# Reading a Nanobody Interface on a RidA Family Protein

The surface that the binder covers on this target, a RidA family protein from Bacteroidota, is built mainly from two helices and a nearby loop region. One helix offers Tyr44, Ala45, Leu48, Arg49, Glu52, Ala55 and Asp56; the other offers Arg86, Glu90, Phe91, Met93 and Asp94. The loops add Leu32, Ala38, Ser39 and Asp42. Greasy patches therefore sit among acidic residues, with a few basic ones close by.

Target sequence: MESTSNYENRIGFSRAVRVRDIIAVSGTAPLLPNGKTASPGDAYAQTLRCFEIMADAVKDVGGDIADTVRTRIYLRQREDWTDAARAHAEFFMDVKPACTFVVVKGFIQDEWLVETELDCIVSEHQALL

The binder is a nanobody, numbered here sequentially along its chain.

Starting binder sequence: EVQLVESGGGLVQAGGSLRLSCVASGITLSEFHTAWYRQPPGNERDWVATILTRYTLYADSVKGRFTVSRDNAKNTLYLQMNSLEPEDTATYYCWDGVNKIWGQGTLVTVSS

Predicted structure:
Amino acid sequence: MESTSNYENRIGFSRAVRVRDIIAVSGTAPLLPNGKTASPGDAYAQTLRCFEIMADAVKDVGGDIADTVRTRIYLRQREDWTDAARAHAEFFMDVKPACTFVVVKGFIQDEWLVETELDCIVSEHQALL
Amino acid sequence: EVQLVESGGGLVQAGGSLRLSCVASGITLSEFHTAWYRQPPGNERDWVATILTRYTLYADSVKGRFTVSRDNAKNTLYLQMNSLEPEDTATYYCWDGVNKIWGQGTLVTVSS
Repeated sequence: MESTSNYENRIGFSRAVRVRDIIAVSGTAPLLPNGKTASPGDAYAQTLRCFEIMADAVKDVGGDIADTVRTRIYLRQREDWTDAARAHAEFFMDVKPACTFVVVKGFIQDEWLVETELDCIVSEHQALL
Repeated sequence: EVQLVESGGGLVQAGGSLRLSCVASGITLSEFHTAWYRQPPGNERDWVATILTRYTLYADSVKGRFTVSRDNAKNTLYLQMNSLEPEDTATYYCWDGVNKIWGQGTLVTVSS
């Protein structure tokens, strides 16, 4: 499968939406550019990939990942919490957004161990720097 | 044969600089996820920096002093280390997170 762009047009959603200073990023699966799952079996690497995709989505609508105020991390298995949390720390330690981890029944593809979403509020102070 | 080989370590005075290289052979370095780790003497291996497709991440202890980069044409990962401190003394390892391969390590010793 290519990126999520085909689904955006068919289902009627955007990778990210910005209204003034508020950015909302859609639920994000750990896909490589070729449409395959990043690092099957590795929740740490999959979480890093989800965050990278979301950071690009924020940038595409004029934001910066440093403006993140909320992250939500959905896990297929409870046991993957520490791996996903490590990825979160490596990405967001300087930002420290509000954060939710929750275990879910599953995702659209079986190889996905994690999905994420993210909200930003863009700072005028960041825009001047 | 598939391997990652680090080089560029050595003895340096505090405040000095070193550039580490990690050359991959037998495999192409992942464009998605490569990283540097270090193991101080008598301690566990610590994360230093990660380079993703478009983003770089750094441990707090090295931010502003270290820079990771990748040259895909040379299949090489780099770590530029500036303003070195004695606490940076460690064996430095590169890591390909997609292929799950560690390098052999290169020793960096920072003297005061």

In the starting model, the binder's Phe32 and His33 (CDR1) rest on the first helix and the loops, and Leu52 and Leu57 (CDR2) reach nonpolar surface around Leu48 and Phe91. Thr53, Arg54 and Tyr55 engage the Glu52 to Asp56 stretch, and Lys100 (CDR3) pairs with the target's Asp42. Structures and binding outcomes alike are computed estimates based on modelled interfaces; nothing here has been measured.

Each mutation below is made in the parent sequence, meaning the best design so far.

## Tyrosine 55 to arginine

What the tyrosine 55 to arginine variant does to predicted binding, relative to the parent sequence, is reduce it, by a large margin. The starting sequence remains the parent.

Tyr55 lies in CDR2. In the parent it packs against the target's Glu52, Ala55 and Asp56, and its side chain hydrogen-bonds to Asp56 and to that residue's backbone. With arginine, the model finds no dependable placement for the binder, so there are no new contacts to read. Arginine's positive charge could in principle suit this acidic stretch, but it replaces an aromatic ring, and losing that ring is a plausible part of the cost.

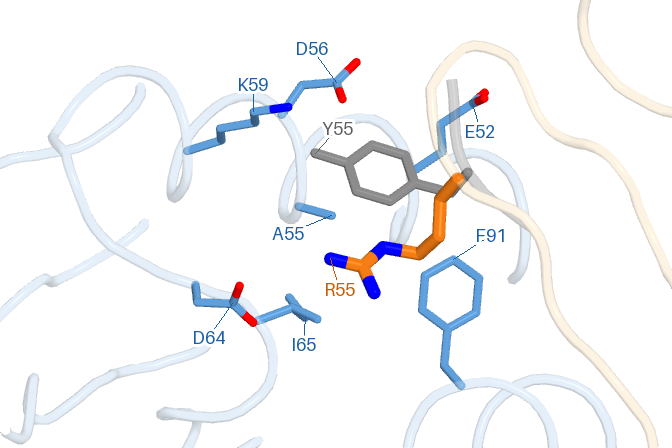
Tyrosine 55 to arginine, with the old side chain in gray, the new one in orange and target residues including Glu52, Ala55 and Asp56 in blue. These views use one predicted model apiece and draw its polar contacts as dashes; some don't hold up in repeat predictions, and the text doesn't count them.

## Arginine 54 to threonine

Think of arginine 54 to threonine as a predicted upgrade to binding, and a clear one. The mutation is carried forward into the parent sequence.

Arg54, also in CDR2, makes a salt bridge with the target's Asp56 and a backbone hydrogen bond to Glu52, but its positive charge sits close to the target's Lys59. Thr54 keeps the backbone bond and adds hydrogen bonds to Glu52 and Asp56. Next door, the backbone of Tyr55 gains a bond to Glu52. The likely lesson is that a small, uncharged polar side chain can still serve the acidic residues while removing the repulsion with Lys59.

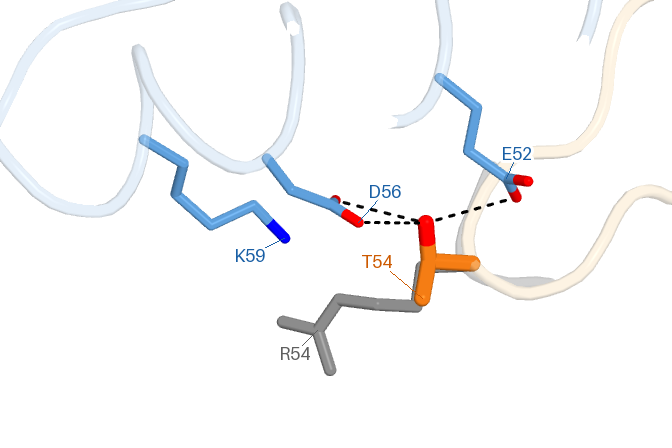
Arginine 54 to threonine, shown with the target's Glu52, Asp56 and Lys59.

## Leucine 52 to tyrosine

Annotation for the binder: leucine 52 to tyrosine is predicted to make it bind the target far worse. The parent sequence does not change.

Leu52 is a CDR2 residue that packs on the target's Leu48, Glu52 and Phe91, a largely nonpolar spot with an acidic edge. Tyrosine brings a bulkier ring and a polar hydroxyl group. The model does not settle on a trustworthy arrangement for this variant, so the contacts cannot show what goes wrong. Poor tolerance of the added bulk or polarity is only a possibility.

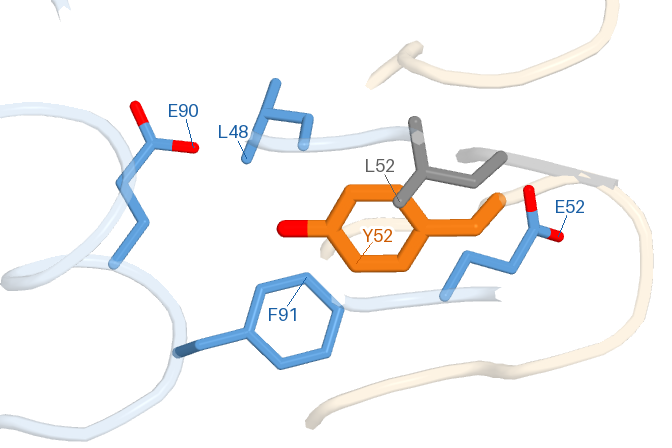
Leucine 52 to tyrosine, shown with the target's Leu48, Glu52, Glu90 and Phe91.

## Leucine 52 to isoleucine

Once the leucine 52 to isoleucine variant is considered, predicted binding is expected to decrease sharply relative to the parent sequence, which stays in place.

This is a much gentler change at the same CDR2 position. Isoleucine is as nonpolar as leucine and has the same number of atoms, differing only in where its side chain branches. Even so, the modelled complex is too uncertain to yield usable contacts. Bulk and polarity cannot account for this result, so the shape of leucine may matter here, although the contacts do not demonstrate it.

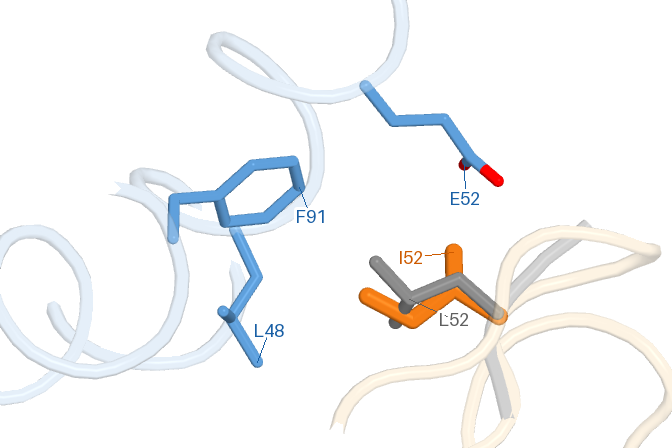
Leucine 52 to isoleucine, with the variant laid onto the earlier design's pose beside the target's Leu48, Glu52 and Phe91.

## Leucine 52 to phenylalanine

Judged against the parent sequence, leucine 52 to phenylalanine confers greatly diminished predicted binding, and it is not kept.

Phenylalanine is nonpolar like leucine, but larger and aromatic. On paper it could pair well with the target's Phe91, one of the residues Leu52 already touches. The model again fails to place the binder with confidence, so what becomes of the contacts with Leu48, Glu52 and Phe91 is unknown. Greasy character alone evidently does not secure a good prediction at this position.

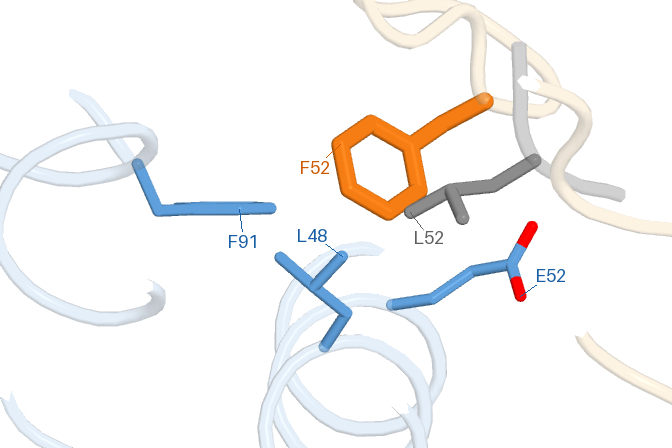
Leucine 52 to phenylalanine, shown with the target's Leu48, Glu52 and Phe91.

## Threonine 54 to glutamine

Predicted affinity class for threonine 54 to glutamine: compromised. The parent sequence keeps its threonine.

Thr54 bonds to the target's Glu52 through its backbone, and it also makes hydrogen bonds to Glu52 and Asp56. Gln54 retains only the backbone bond, and the neighboring Tyr55 loses its own backbone bond to Glu52. Glutamine is uncharged and polar, as threonine is, so polarity by itself is not enough. Its longer side chain may simply fit this short-range network less well.

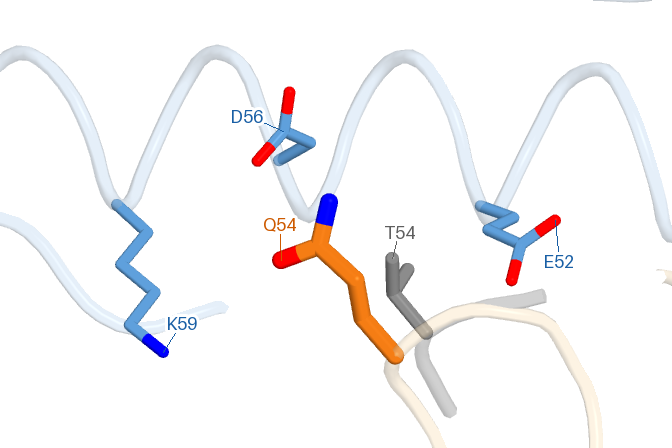
Threonine 54 to glutamine, shown with the target's Glu52, Asp56 and Lys59.

## Histidine 33 to aspartate

What the histidine 33 to aspartate variant does to predicted binding, relative to the parent sequence, is reduce it heavily. The mutation is dropped.

His33 sits in CDR1 and packs on the target's Tyr44, Ala45 and Leu48. Asp33 loses that packing and places its negative charge near the target's Asp42, which is also negative. Elsewhere, the binder's Tyr37 loses its hydrogen bond to Arg86. Repulsion between like charges, together with the loss of a ring from a mostly nonpolar patch, offers a reasonable explanation.

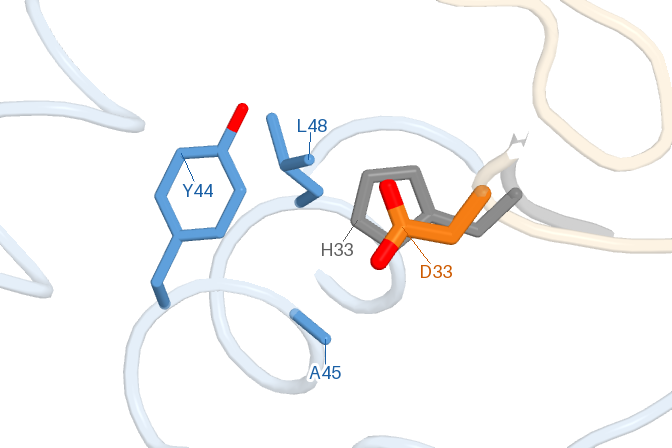
Histidine 33 to aspartate, shown with the target's Tyr44, Ala45 and Leu48.

## Phenylalanine 32 to leucine

Think of phenylalanine 32 to leucine as a predicted downgrade to binding. The parent sequence stays as it is.

Position 32 of the binder, in CDR1, faces the target's own Leu32. Both the original phenylalanine and the new leucine pack against that residue, so the listed contacts do not explain the drop. Leucine is smaller and lacks an aromatic ring, and a reduced contact surface is a sensible guess at the reason.

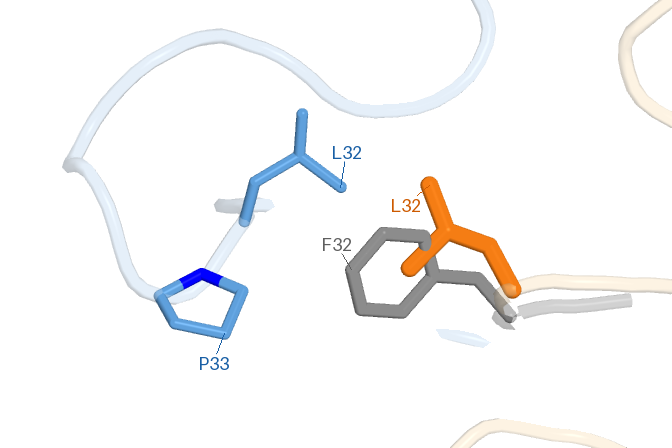
Phenylalanine 32 to leucine, shown with the target's Leu32 and Pro33.

## Valine 98 to glutamate

Annotation for the binder: valine 98 to glutamate is predicted to make it bind the target better. The mutation joins the parent sequence.

Val98, in CDR3, has only a marginal contact with the target's Ser39. Glu98 packs on that serine and hydrogen-bonds both to it and to its backbone. There is a small price, as the binder's Leu57 no longer packs on Glu90. A polar side chain plausibly suits a polar serine better than valine does.

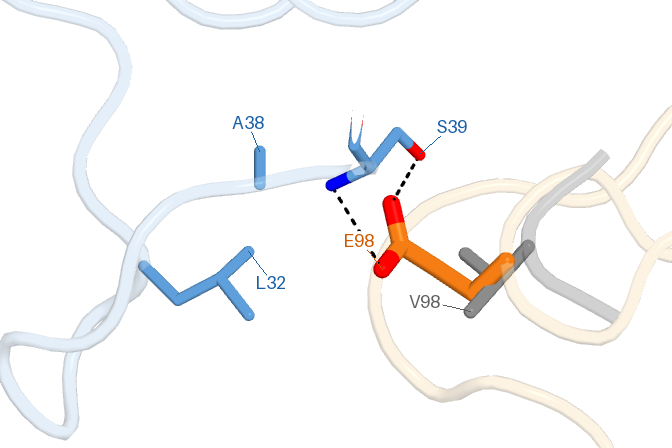
Valine 98 to glutamate, shown with the target's Leu32, Ala38 and Ser39.

## Phenylalanine 32 to tryptophan

Once the phenylalanine 32 to tryptophan variant is considered, predicted binding is expected to increase relative to the parent sequence, and tryptophan is carried forward.

In this parent, Phe32 packs on the target's Leu32 and Pro33. Trp32 keeps Leu32, leaves Pro33, and adds Ala38, Ala45 and Arg49. Meanwhile Glu98 loses all its listed contacts with Ser39, though it remains in the sequence. The larger aromatic surface of tryptophan probably more than repays that loss.

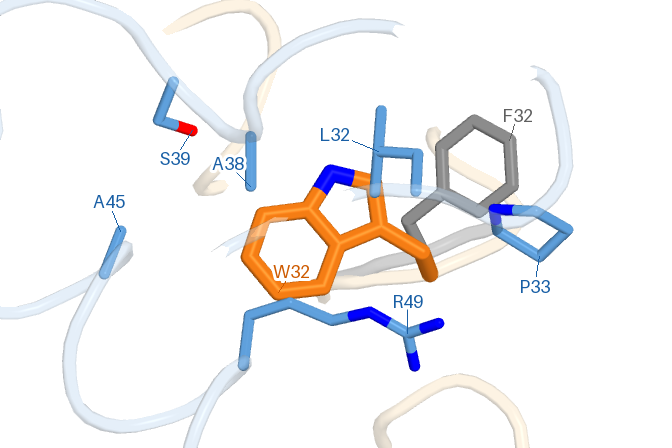
Phenylalanine 32 to tryptophan, shown with target residues including Leu32, Ala38, Ala45 and Arg49.

## Leucine 52 to phenylalanine, in the updated parent

Judged against the parent sequence, leucine 52 to phenylalanine confers much weaker predicted binding, so leucine stays.

This time the contacts can be read. Phe52 packs on the same three target residues as Leu52: Leu48, Glu52 and Phe91. The losses are next door, where Thr53 gives up a hydrogen bond to Glu52 and Thr54 gives up both its backbone bond and its other hydrogen bond to that residue. The bulkier ring may disturb the neighboring threonines even while its own packing survives.

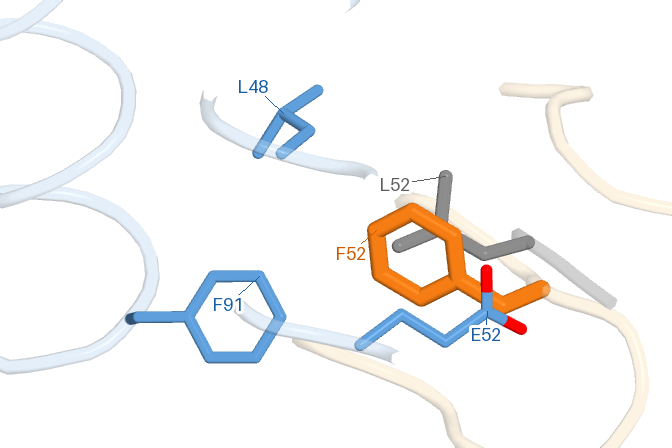
Leucine 52 to phenylalanine in the updated parent, shown with the target's Leu48, Glu52 and Phe91.

## Tyrosine 55 to arginine, in the updated parent

Predicted affinity class for tyrosine 55 to arginine: compromised. The parent sequence keeps its tyrosine.

Tyr55 now packs on the target's Ala55 and makes a backbone hydrogen bond to Glu52. Arg55 still packs on Ala55, forms a salt bridge with Asp56 and hydrogen-bonds through its side chain to the backbone of Ala55, but the backbone bond to Glu52 is gone. The new charge pairing apparently does not make up for losing the aromatic ring and that bond.

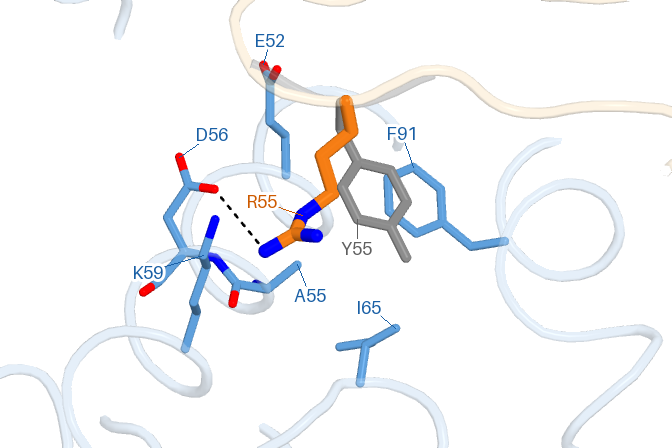
Tyrosine 55 to arginine in the updated parent, shown with target residues including Glu52, Ala55 and Asp56.

## Leucine 57 to phenylalanine

What the leucine 57 to phenylalanine variant does to predicted binding, relative to the parent sequence, is reduce it by a wide margin. It is not adopted.

Leu57, at the far end of CDR2, packs on the target's Glu90 and Phe91, and Phe57 does the same. Around it, Tyr55 gains a hydrogen bond to Asp56 but loses its backbone bond to Glu52, and Thr54 also loses a bond to Glu52. The binder's Asp60 no longer crowds the like-charged Asp94, which ought to help. The extra bulk may upset the neighboring hydrogen bonds.

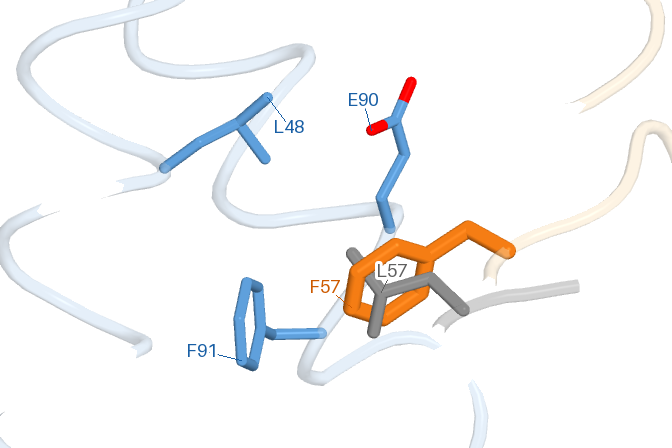
Leucine 57 to phenylalanine, shown with the target's Leu48, Glu90 and Phe91.

## Tyrosine 55 to serine

Think of tyrosine 55 to serine as a severe predicted downgrade to binding. The parent sequence is unchanged.

Tyr55 contributes packing on the target's Ala55 and a backbone bond to Glu52. Ser55 has no lasting contact with the target, and the binder's Lys100 stops packing on Asp42. Serine is small and has no ring, so it likely leaves this part of the surface uncovered.

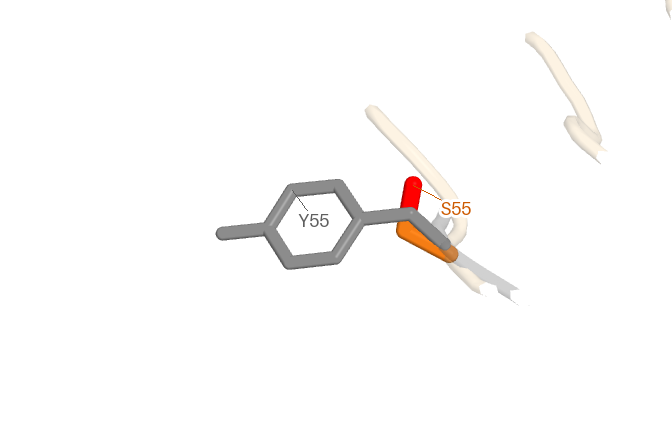
Tyrosine 55 to serine, with the old binder laid onto the new pose; no target residue is close enough to be drawn.

## Glycine 97 to serine

Annotation for the binder: glycine 97 to serine is predicted to make it bind the target worse. Glycine is retained.

Gly97, in CDR3, only grazes the target's Ser39. Ser97 comes near Ser39, Asp42 and Ala45 without a firm contact to any of them, while Lys100 loses its packing on Asp42. The small polar group appears to bring too little to offset that disturbance.

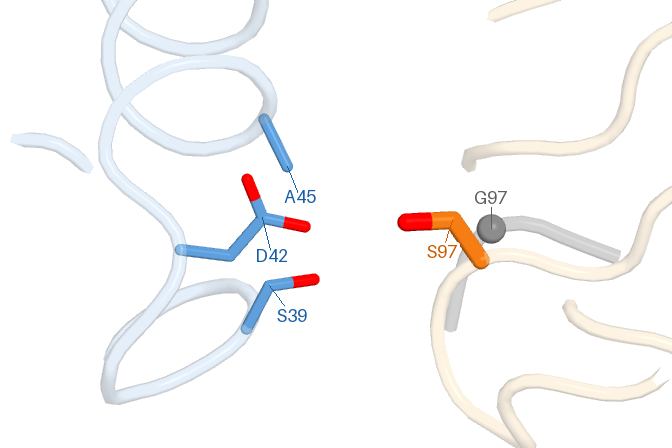
Glycine 97 to serine, shown with the target's Ser39, Asp42 and Ala45.

## The final design

The best design carries three mutations relative to the start: arginine 54 to threonine, valine 98 to glutamate and phenylalanine 32 to tryptophan. Its predicted binding is far better than that of the starting sequence, and its interface is modelled with confidence.

Final binder sequence: EVQLVESGGGLVQAGGSLRLSCVASGITLSEWHTAWYRQPPGNERDWVATILTTYTLYADSVKGRFTVSRDNAKNTLYLQMNSLEPEDTATYYCWDGENKIWGQGTLVTVSS

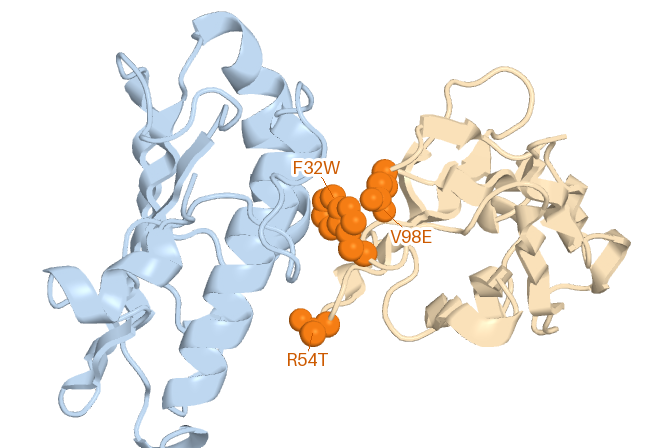
The whole final complex, with the target in pale blue, the binder in pale orange and the side chains that differ from the start as orange spheres.

## What this target wants from a binder

The predictions favor a large aromatic side chain at binder position 32, where tryptophan outranks phenylalanine and phenylalanine outranks leucine. Position 33 favors histidine over aspartate, whose negative charge lies too near Asp42.

In CDR2, position 52 favors leucine itself: tyrosine, isoleucine and phenylalanine all fare far worse, for reasons only partly visible. Position 57 likewise favors leucine over phenylalanine. Position 54 favors compact, uncharged threonine, which bonds with Glu52 and Asp56 without crowding Lys59. Position 55 favors tyrosine, since neither a charged nor a small replacement makes up for its ring.

In CDR3, glutamate is favored over valine at position 98, but its contacts with Ser39 vanish once tryptophan 32 arrives, so its lasting role is uncertain. Glycine is favored over serine at position 97.

Some apparent supports remain untested by mutation: Thr53 with Glu52, Tyr37 with Arg86, Trp47 with Glu90, Lys63 with Asp94 and Lys100 with Asp42. They are sensible to preserve. The things to avoid are negative charge near Asp42, positive charge near Lys59, and added bulk at the two CDR2 leucines, even when it is greasy.